This site asks a binder to handle two kinds of chemistry at once: acidic side chains, which are costly to shield from water, lie among nonpolar and aromatic ones on a surface of helices and loops. The target is a bacterial DUF433 domain-containing protein, and the binder is a 120-residue nanobody. All structures and binding changes here are computed predictions, not observations.

Target sequence: MTQELLKRITIDPDICHGKPTIRGLRYPVDNMLELMASGMTMEELLADYPDLEKEDFLACINYAAKLTQIKSIYRLAS

Starting nanobody: QVQLQESGGGLVQPGGSLRLSCAASGFSFYIFRMSWVRQAPGEGREWVSSIYGLGGRIYYADSVKGRFTIARDNVKNTLYLLMDSLKSDDTAVYYCARLLSSSDSPNNSWGQGTQVTVSS

Predicted starting complex, target first:
């Protein structure tokens, strides 16, 4: 499941200056995480971004979660 | 820091035209739905128009349809409101807003507002 969702994350140097994006669209993962962190509900997100789906937002979360696993010493100290 | 700064307000005669601008910084402007909201003296806030980022869907309040045009320039990070056929009822402070949820949410970002006055 996590691996399937991660396939939705694209890195293309010609799209958004090579930032991680959703399915080759001009939606950077960092902006999608900001929207979710601001407290927007899934219903609000899907209404504002009708060309995205729930799995796209979950993919952004899984991508971020994967990145935090790289810092094992940092996690141990916290 | 999200910063929104309106300009272009002023005094105009009924039937006149005005163009409002909102300079945006501190966020990836093109992603977000942007809105104009106005507040007349002694009234609550009234949503005027919204424009979506990618895809460019546009919505207007019934009170301004056919008279106002919302636009955005995602290269210059600027939101516009072109107001034609202005009426005395359009007199208000006009706010540029990035509304992430309900208009009362503390997560929403607002400009300082620009005064539009329609009188003879």
């Amino acid at each position: 499941m996590t691996q399937e969702l991660l396939k939705r994350i694209t890195i293309d140097p010609d799209i958004c200056h090579g930032k991680p994006t959703i399915r080759g669209l001009r939606y950077p993962v960092d902006n999608m995480l900001e929207l979710m962190a601001s407290g927007m509900t899934m219903e609000e997100l899907l209404a504002d971004y009708p060309d995205l789906e729930k799995e796209d937002f979950l993919a952004c979360i899984n991508y971020a979660a994967k990145l935090t696993q790289i810092k094992s010493i940092y996690r141990l100290a916290s | 820091q999200v910063q929104l700064q309106e300009s272009g307000g002023g005094l105009v005669q009924p039937g006149g035209s005005l163009r409002l601008s909102c300079a945006a910084s501190g966020f990836s402007f093109y992603i977000f739905r942007m809105s104009w909201v106005r507040q007349a003296p002694g009234e609550g806030r009234e949503w005027v128009s919204s424009i979506y980022g990618l895809g460019g869907r546009i919505y207007y309040a019934d009170s301004v349809k056919g008279r106002f045009t919302i636009a955005r320039d995602n290269v210059k990070n600027t939101l516009y409101l072109l107001m034609d056929s202005l009426k005395s009822d359009d007199t208000a402070v006009y706010y540029c807003a990035r509304l992430l949820s309900s208009s009362d949410s503390p997560n929403n970002s607002w400009g300082q507002g620009t005064q539009v006055t329609v009188s003879s």

Numbering is sequential along each chain, not by an antibody scheme. Every replacement is in the binder and is made on the reference, meaning the best design so far.

## Design 1: Ser28Asn/Tyr52Arg

Ser28 in CDR1 hydrogen-bonds to target Asn31, and Tyr52 in CDR2 rests against target Asp48. For this binder, Ser28Asn/Tyr52Arg is predicted to help binding, and it becomes the reference.

Asn28 keeps the hydrogen bond. Arg52 bonds to the target's Ala47 backbone and lies against Asp48 and Pro50, while binder Arg57 loses its Pro50 contact. The added bond may explain the gain, but neither replacement is tested alone.

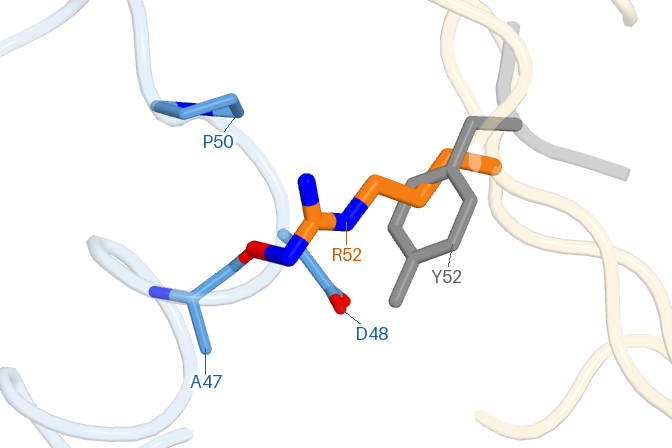
Tyr52Arg beside target Ala47, Asp48 and Pro50, with the old side chain gray, the new one orange and target residues blue. Each close-up shows one of several predicted models, with close polar atoms joined by dashes; a bond that most other predictions lack is treated as absent in the text.

## Design 2: Tyr30Thr/Leu100Tyr

Tyr30 in CDR1 lies against target Arg26 and hydrogen-bonds to its backbone; Leu100 in CDR3 grazes target Leu35, Ser38 and Met40. The Tyr30Thr/Leu100Tyr variant is predicted to bind worse and is set aside.

Tyr100 fits closer to those three residues and bonds to target Glu34. However, Thr30 makes no lasting contact, and binder Ile31 loses target Tyr27. The CDR1 losses plausibly outweigh the additions.

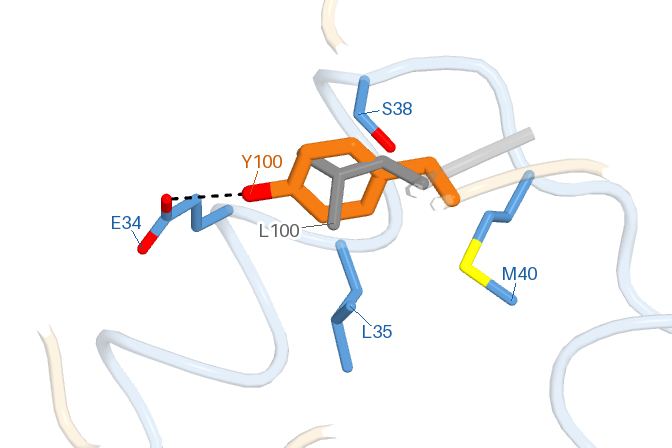
Leu100Tyr with target Glu34, Leu35, Ser38 and Met40.

## Design 3: Leu100Tyr/Ser101Arg

The loosely placed Leu100 now changes along with Ser101, which skims target Gly39, Met40 and Glu44. Predicted affinity for Leu100Tyr/Ser101Arg shows no real departure from the reference, which stays.

Tyr100 repeats its contacts, and Arg101 forms a salt bridge with target Glu44. The new polar bonds may only repay the cost of displacing water. This also points to Tyr30Thr as the likelier liability in design 2.

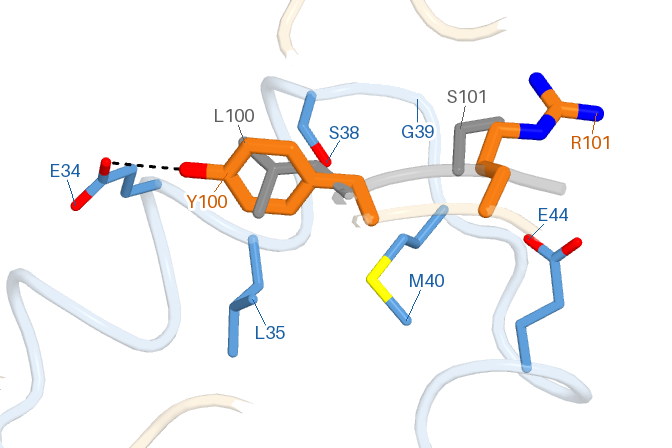
Leu100Tyr/Ser101Arg with target Glu34, Leu35, Ser38, Met40 and Glu44.

## Design 4: Arg52Val/Gly55Glu

In CDR2, Arg52 meets target Ala47, Asp48 and Pro50, while Gly55 has no settled partner. The modelled interface for Arg52Val/Gly55Glu is better than that of the reference, and both replacements carry forward.

Val52 retains only the Asp48 contact. Glu55 lies against target Tyr27 and hydrogen-bonds to it, despite the like charge of target Asp51 nearby. The pose shifts: binder Asn28 trades target Asn31 for side-chain and backbone bonds to Glu34, and binder Tyr30 leaves target Arg26. The gain could come from either replacement or the repositioning.

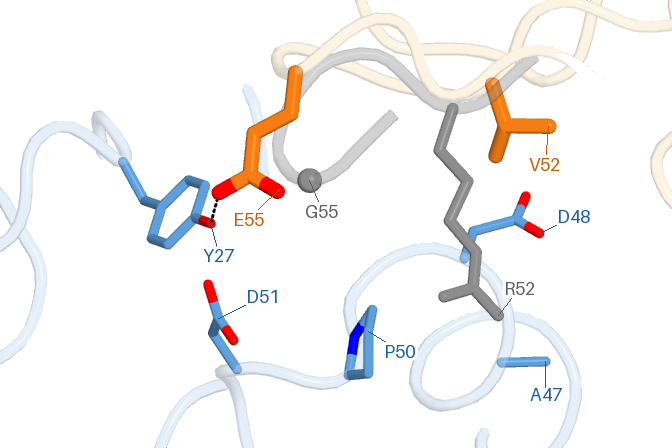
Arg52Val/Gly55Glu with target Tyr27, Ala47, Asp48, Pro50 and Asp51.

## Design 5: Gly53Val/Arg57Ile

Also in CDR2, Gly53 brushes target Tyr49, and Arg57 bonds to the target's Asp48 backbone while resting on Pro50. Gly53Val/Arg57Ile worsens predicted binding and is dropped.

Val53 presses against Tyr49 and Ile57 keeps Pro50, but isoleucine's side chain cannot supply the hydrogen bond. The pose also shifts, returning binder Asn28 and Tyr30 to their earlier partners. The lost bond or added bulk at 53 could be responsible.

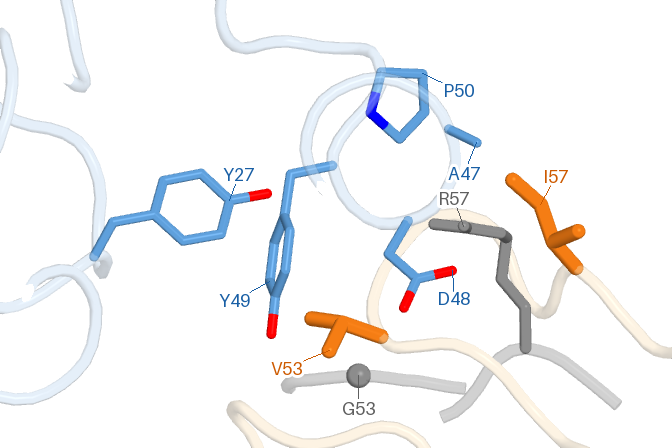
Gly53Val/Arg57Ile with target Asp48, Tyr49 and Pro50.

## Design 6: Phe32Leu/Arg33Leu

In CDR1, Phe32 covers target Leu35, Ser38 and Met40, and Arg33 forms a salt bridge with target Asp48. Phe32Leu/Arg33Leu is predicted to hinder binding severely, so the reference stands.

No reliable pose emerges, leaving the new contacts unknown. Losing an aromatic ring and a charge pair together is a plausible cause, though their shares cannot be separated.

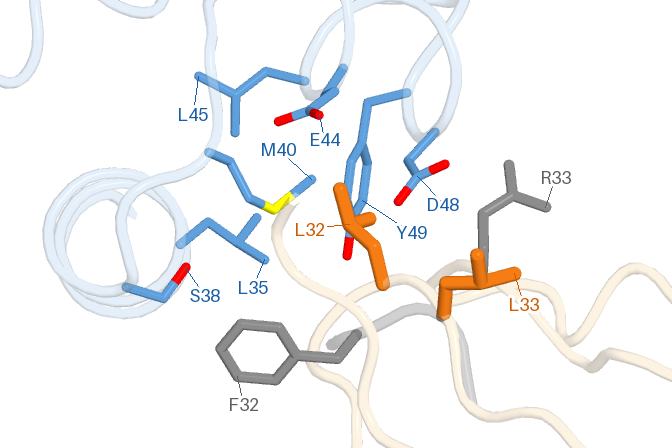
Phe32Leu/Arg33Leu laid onto the reference pose, near target Leu35, Ser38, Met40 and Asp48.

## Design 7: Phe27Arg/Glu55Ser

Phe27 in CDR1 just reaches target Glu34, and Glu55 bonds to target Tyr27. The Phe27Arg/Glu55Ser variant is expected to bind worse and is not kept.

Arg27 finds no stable partner, and Ser55 exchanges Tyr27 for contact with target Tyr49. Some packing is gained elsewhere, but binder Asn28 and Ile31 lose their backbone hydrogen bonds to the target. Serine may be too short to do glutamate's job, or Arg27 may disturb CDR1.

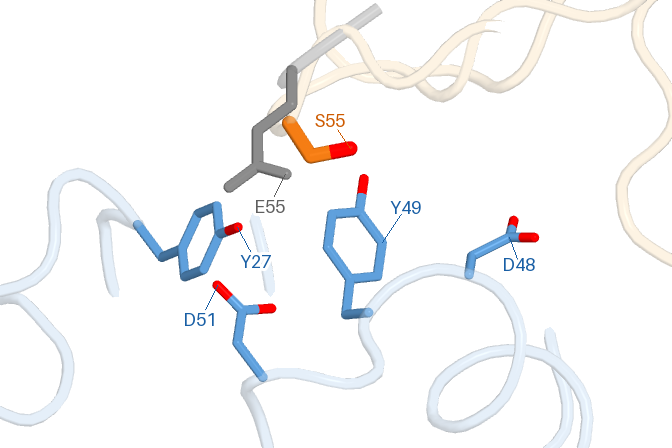
Glu55Ser with target Tyr27, Asp48, Tyr49 and Asp51.

## Design 8: Phe27Asn/Arg33Gly

Phe27 sits at the fringe of target Glu34, while Arg33 pairs with target Asp48. Predicted affinity for Phe27Asn/Arg33Gly declines steeply from the reference, which is retained.

The variant cannot be placed with confidence. Glycine removes the salt bridge and may loosen the loop, although the replacement at 27 could contribute.

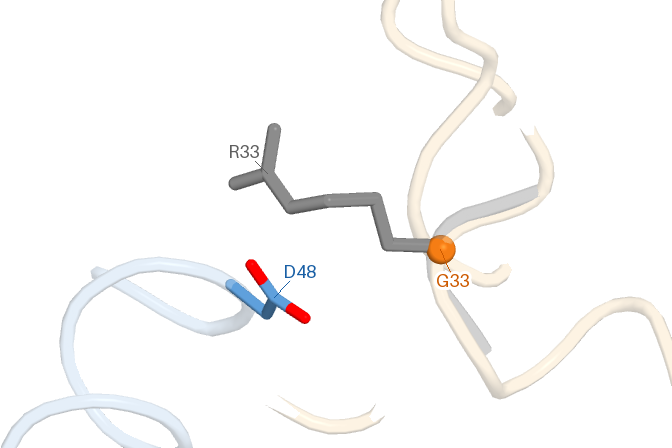
Arg33Gly laid onto the reference pose beside target Asp48.

## Design 9: Ser101Asn

Ser101 makes only glancing contact with target Glu44. The computed interface for Ser101Asn is about equal to that of the reference, so serine stays.

Asn101 sits more closely against Glu44 without adding a hydrogen bond. As in design 3, reaching this acid from position 101 seems to bring little.

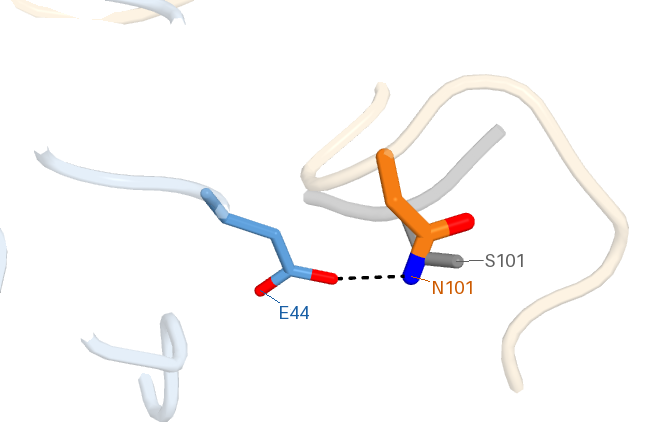
Ser101Asn beside target Glu44.

## Design 10: Arg33Asp

Consider Arg33Asp, which reverses the charge of the residue paired with target Asp48. It greatly worsens predicted binding and is rejected.

There is no dependable pose, but this replacement isolates position 33. The likely explanation is that a long, positive partner for Asp48 gives way to a short side chain that repels it.

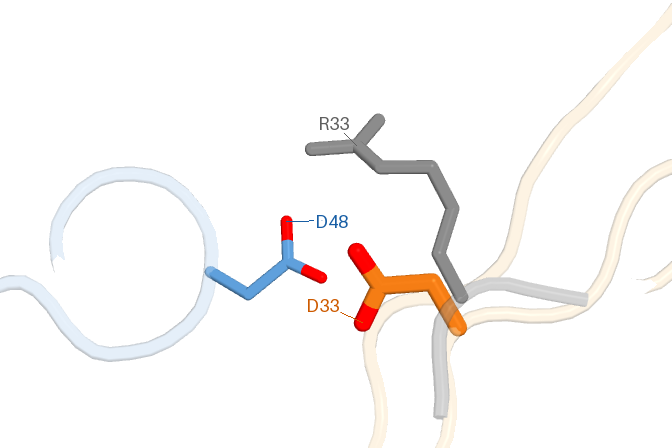
Arg33Asp laid onto the reference pose beside target Asp48.

## Design 11: Tyr30Asn

In the current pose, Tyr30 only grazes target Asn31. For this binder, Tyr30Asn is predicted to hinder binding, and tyrosine stays.

Asn30 has no persistent contact. Binder Asn28 loses its backbone bond to target Glu34, and binder Phe32 loses target Met40. Tyrosine may therefore support the shape of CDR1, which would also fit the result with threonine in design 2.

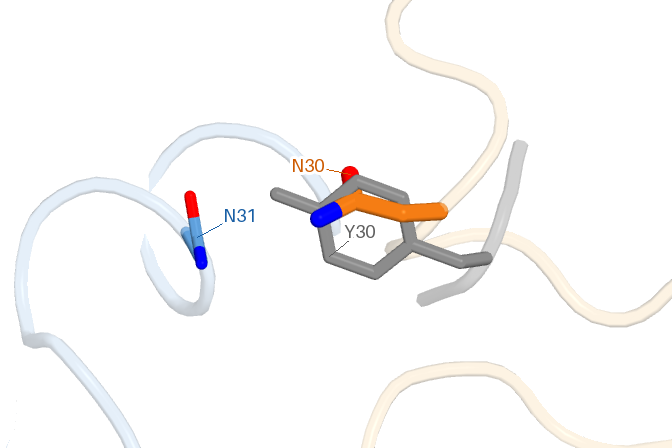
Tyr30Asn beside target Asn31.

## Design 12: Leu100Phe

Leu100 now rests against target Ser38 and Met40. The Leu100Phe variant is predicted to bind better and becomes the reference.

Phe100 keeps both contacts and extends to target Glu44, so its broad ring probably covers this patch more fully. Tyrosine brought no evident gain here, but it carries a hydroxyl and was tried only in pairs, in the earlier pose.

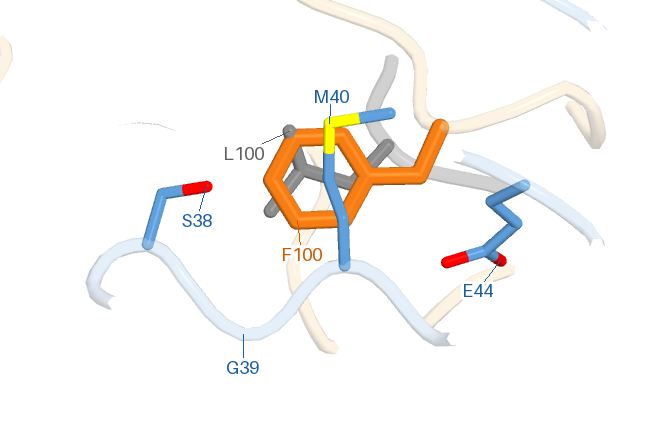
Leu100Phe with target Ser38, Gly39, Met40 and Glu44.

## Design 13: Phe27Arg/Phe100Met

Phe27 skims target Glu34, while Phe100 spans target Ser38, Met40 and Glu44. Computed affinity for Phe27Arg/Phe100Met declines from the reference, and neither replacement is kept.

Met100 loses Ser38, and Arg27 forms no salt bridge with Glu34. Binder Asn28 loses its backbone bond to that acid, as in the other Phe27Arg design. Both poorer coverage and a disturbed CDR1 are plausible causes.

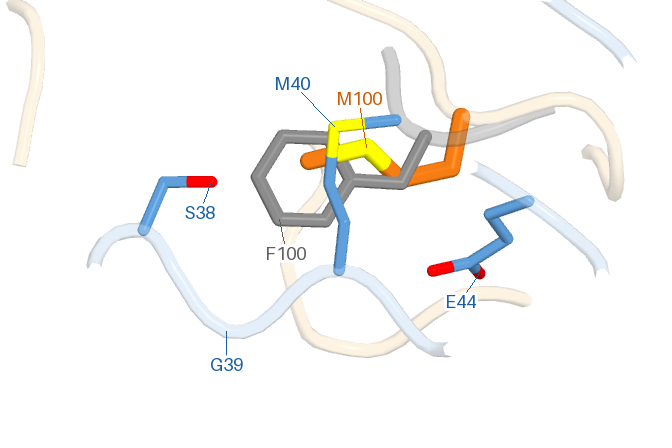
Phe100Met with target Ser38, Gly39, Met40 and Glu44.

## Design 14: Arg33Val/Gly53Val

Arg33 holds target Asp48, and Gly53 lightly touches target Tyr49. The predicted interface for Arg33Val/Gly53Val is far worse than that of the reference, which stands.

No trustworthy pose is available. The result fits every other loss of Arg33, though Val53, also present in design 5, may add to the damage.

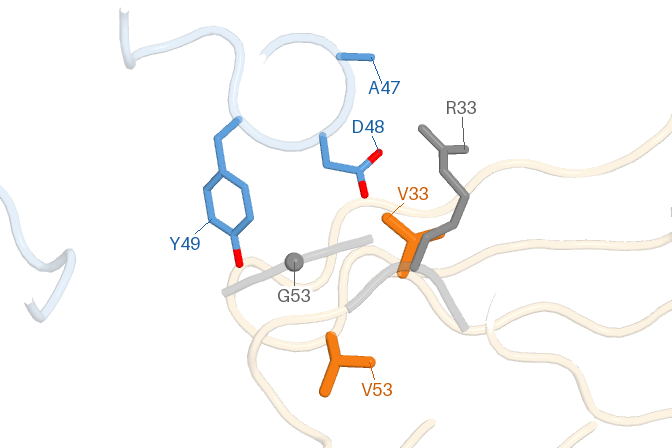
Arg33Val/Gly53Val laid onto the reference pose, near target Ala47, Asp48 and Tyr49.

## Design 15: Phe27Trp/Arg57Asn

Consider Phe27Trp/Arg57Asn, which changes a marginal contact with target Glu34 and the side chain bonded to the target's Asp48 backbone. It sharply worsens modelled binding and is discarded.

Trp27 has no regular partner, and Asn57 keeps target Pro50 but loses the bond. The pose shifts, pulling binder Asn28 off Glu34 and returning binder Tyr30 to target Arg26. The resemblance to design 5 suggests that arginine's reach helps set the pose, although neither design isolates it.

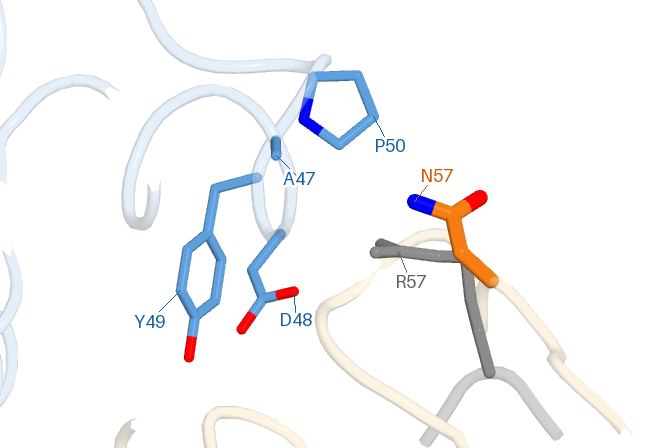
Arg57Asn with target Ala47, Asp48, Tyr49 and Pro50.

## Design 16: Ser105Met/Asn107Thr

In CDR3, Ser105 brushes target Glu44, and Asn107 skirts target Ser38 and Gly39. Ser105Met/Asn107Thr is expected to hinder binding and is not adopted.

Neither new side chain engages the target consistently. Such faint lost contacts do not readily explain the decline.

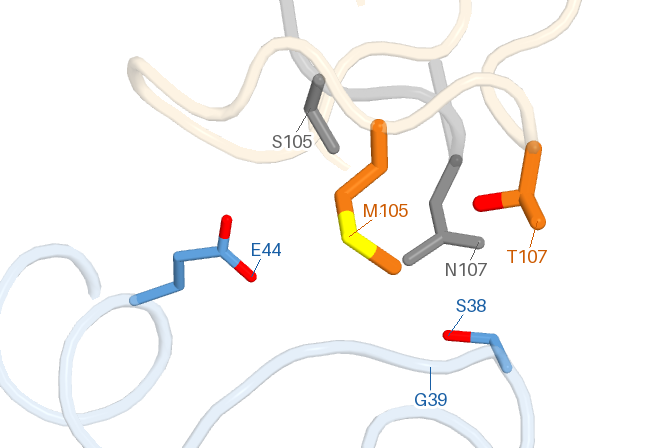
Ser105Met/Asn107Thr with target Ser38, Gly39 and Glu44.

## Design 17: Phe29Ile/Phe100Pro

Phe29 in CDR1 has no sustained target contact, whereas Phe100 covers target Ser38, Met40 and Glu44. The Phe29Ile/Phe100Pro variant is predicted to bind worse, leaving the reference unchanged.

Ile29 remains out of contact, and Pro100 retains only Glu44. Proline offers less surface and constrains the backbone, which may explain the loss; an internal effect of Ile29 is also possible.

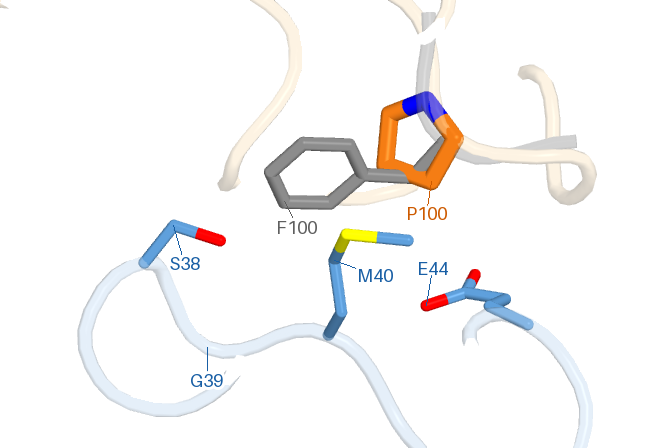
Phe100Pro with target Ser38, Gly39, Met40 and Glu44.

## Design 18: Gly53Met/Phe100Arg

Gly53 lies just within reach of target Tyr49, and Phe100 occupies the patch around target Met40. Predicted affinity for Gly53Met/Phe100Arg falls far below the reference, and the pair is dropped.

Met53 finds no firm contact. Arg100 bonds to the target's Gly39 backbone and forms a salt bridge with Glu44, which binder Ser101 also engages. Meanwhile, binder Asn28 and Leu54 lose backbone bonds, and binder Phe32 loses target Met40. The new polar contacts apparently cannot offset this wider disruption, which either replacement could cause.

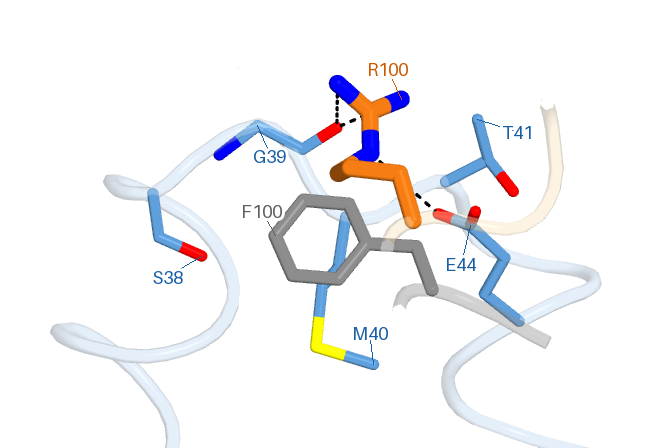
Phe100Arg with target Ser38, Gly39, Met40, Thr41 and Glu44.

## The resulting nanobody

Design 12 is the best overall. It carries Ser28Asn/Tyr52Val/Gly55Glu/Leu100Phe, has a confidently modelled interface and is predicted to bind far better than the start.

Final sequence: QVQLQESGGGLVQPGGSLRLSCAASGFNFYIFRMSWVRQAPGEGREWVSSIVGLEGRIYYADSVKGRFTIARDNVKNTLYLLMDSLKSDDTAVYYCARLFSSSDSPNNSWGQGTQVTVSS

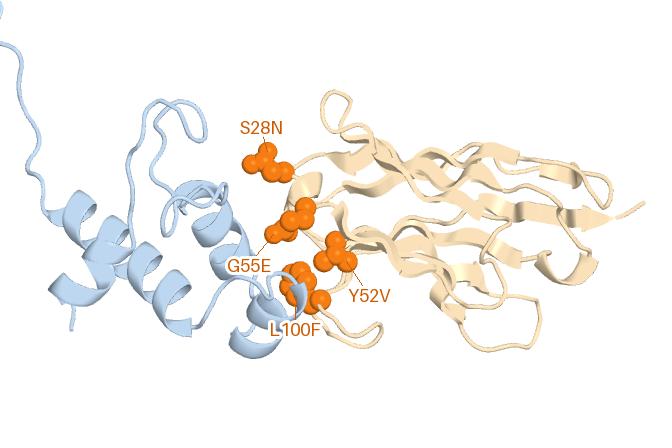
The whole final complex, with the target pale blue, the binder pale orange and side chains that differ from the start as orange spheres.

## What this target wants

The predictions most strongly favor arginine at binder position 33, paired with target Asp48. Every design without it fares far worse, including one that changes nothing else. They also favor Arg57, long enough to bond to the backbone of the same aspartate, though that evidence comes from paired replacements.

Around target Leu35, Ser38 and Met40, the preferred surface is nonpolar, supplied by binder Ile31, Phe32 and Phe100. Phenylalanine at 100 is the only gain traced to a single replacement. The favored pose also has binder Asn28 bonded to target Glu34, binder Glu55 bonded to target Tyr27, and the backbones of binder Ile31 and Leu54 bonded to target Tyr49, with a compact valine at 52.

The predictions favor keeping binder Tyr30 despite its slight contact and, more tentatively, Phe27, Gly53 and the Ser105/Asn107 pair. Above all, they argue against removing or reversing the charge at 33. They also give no support to adding arginine merely because a target acid is near: no design with it at binder position 27, 100 or 101 improves predicted binding, even when a new salt bridge forms.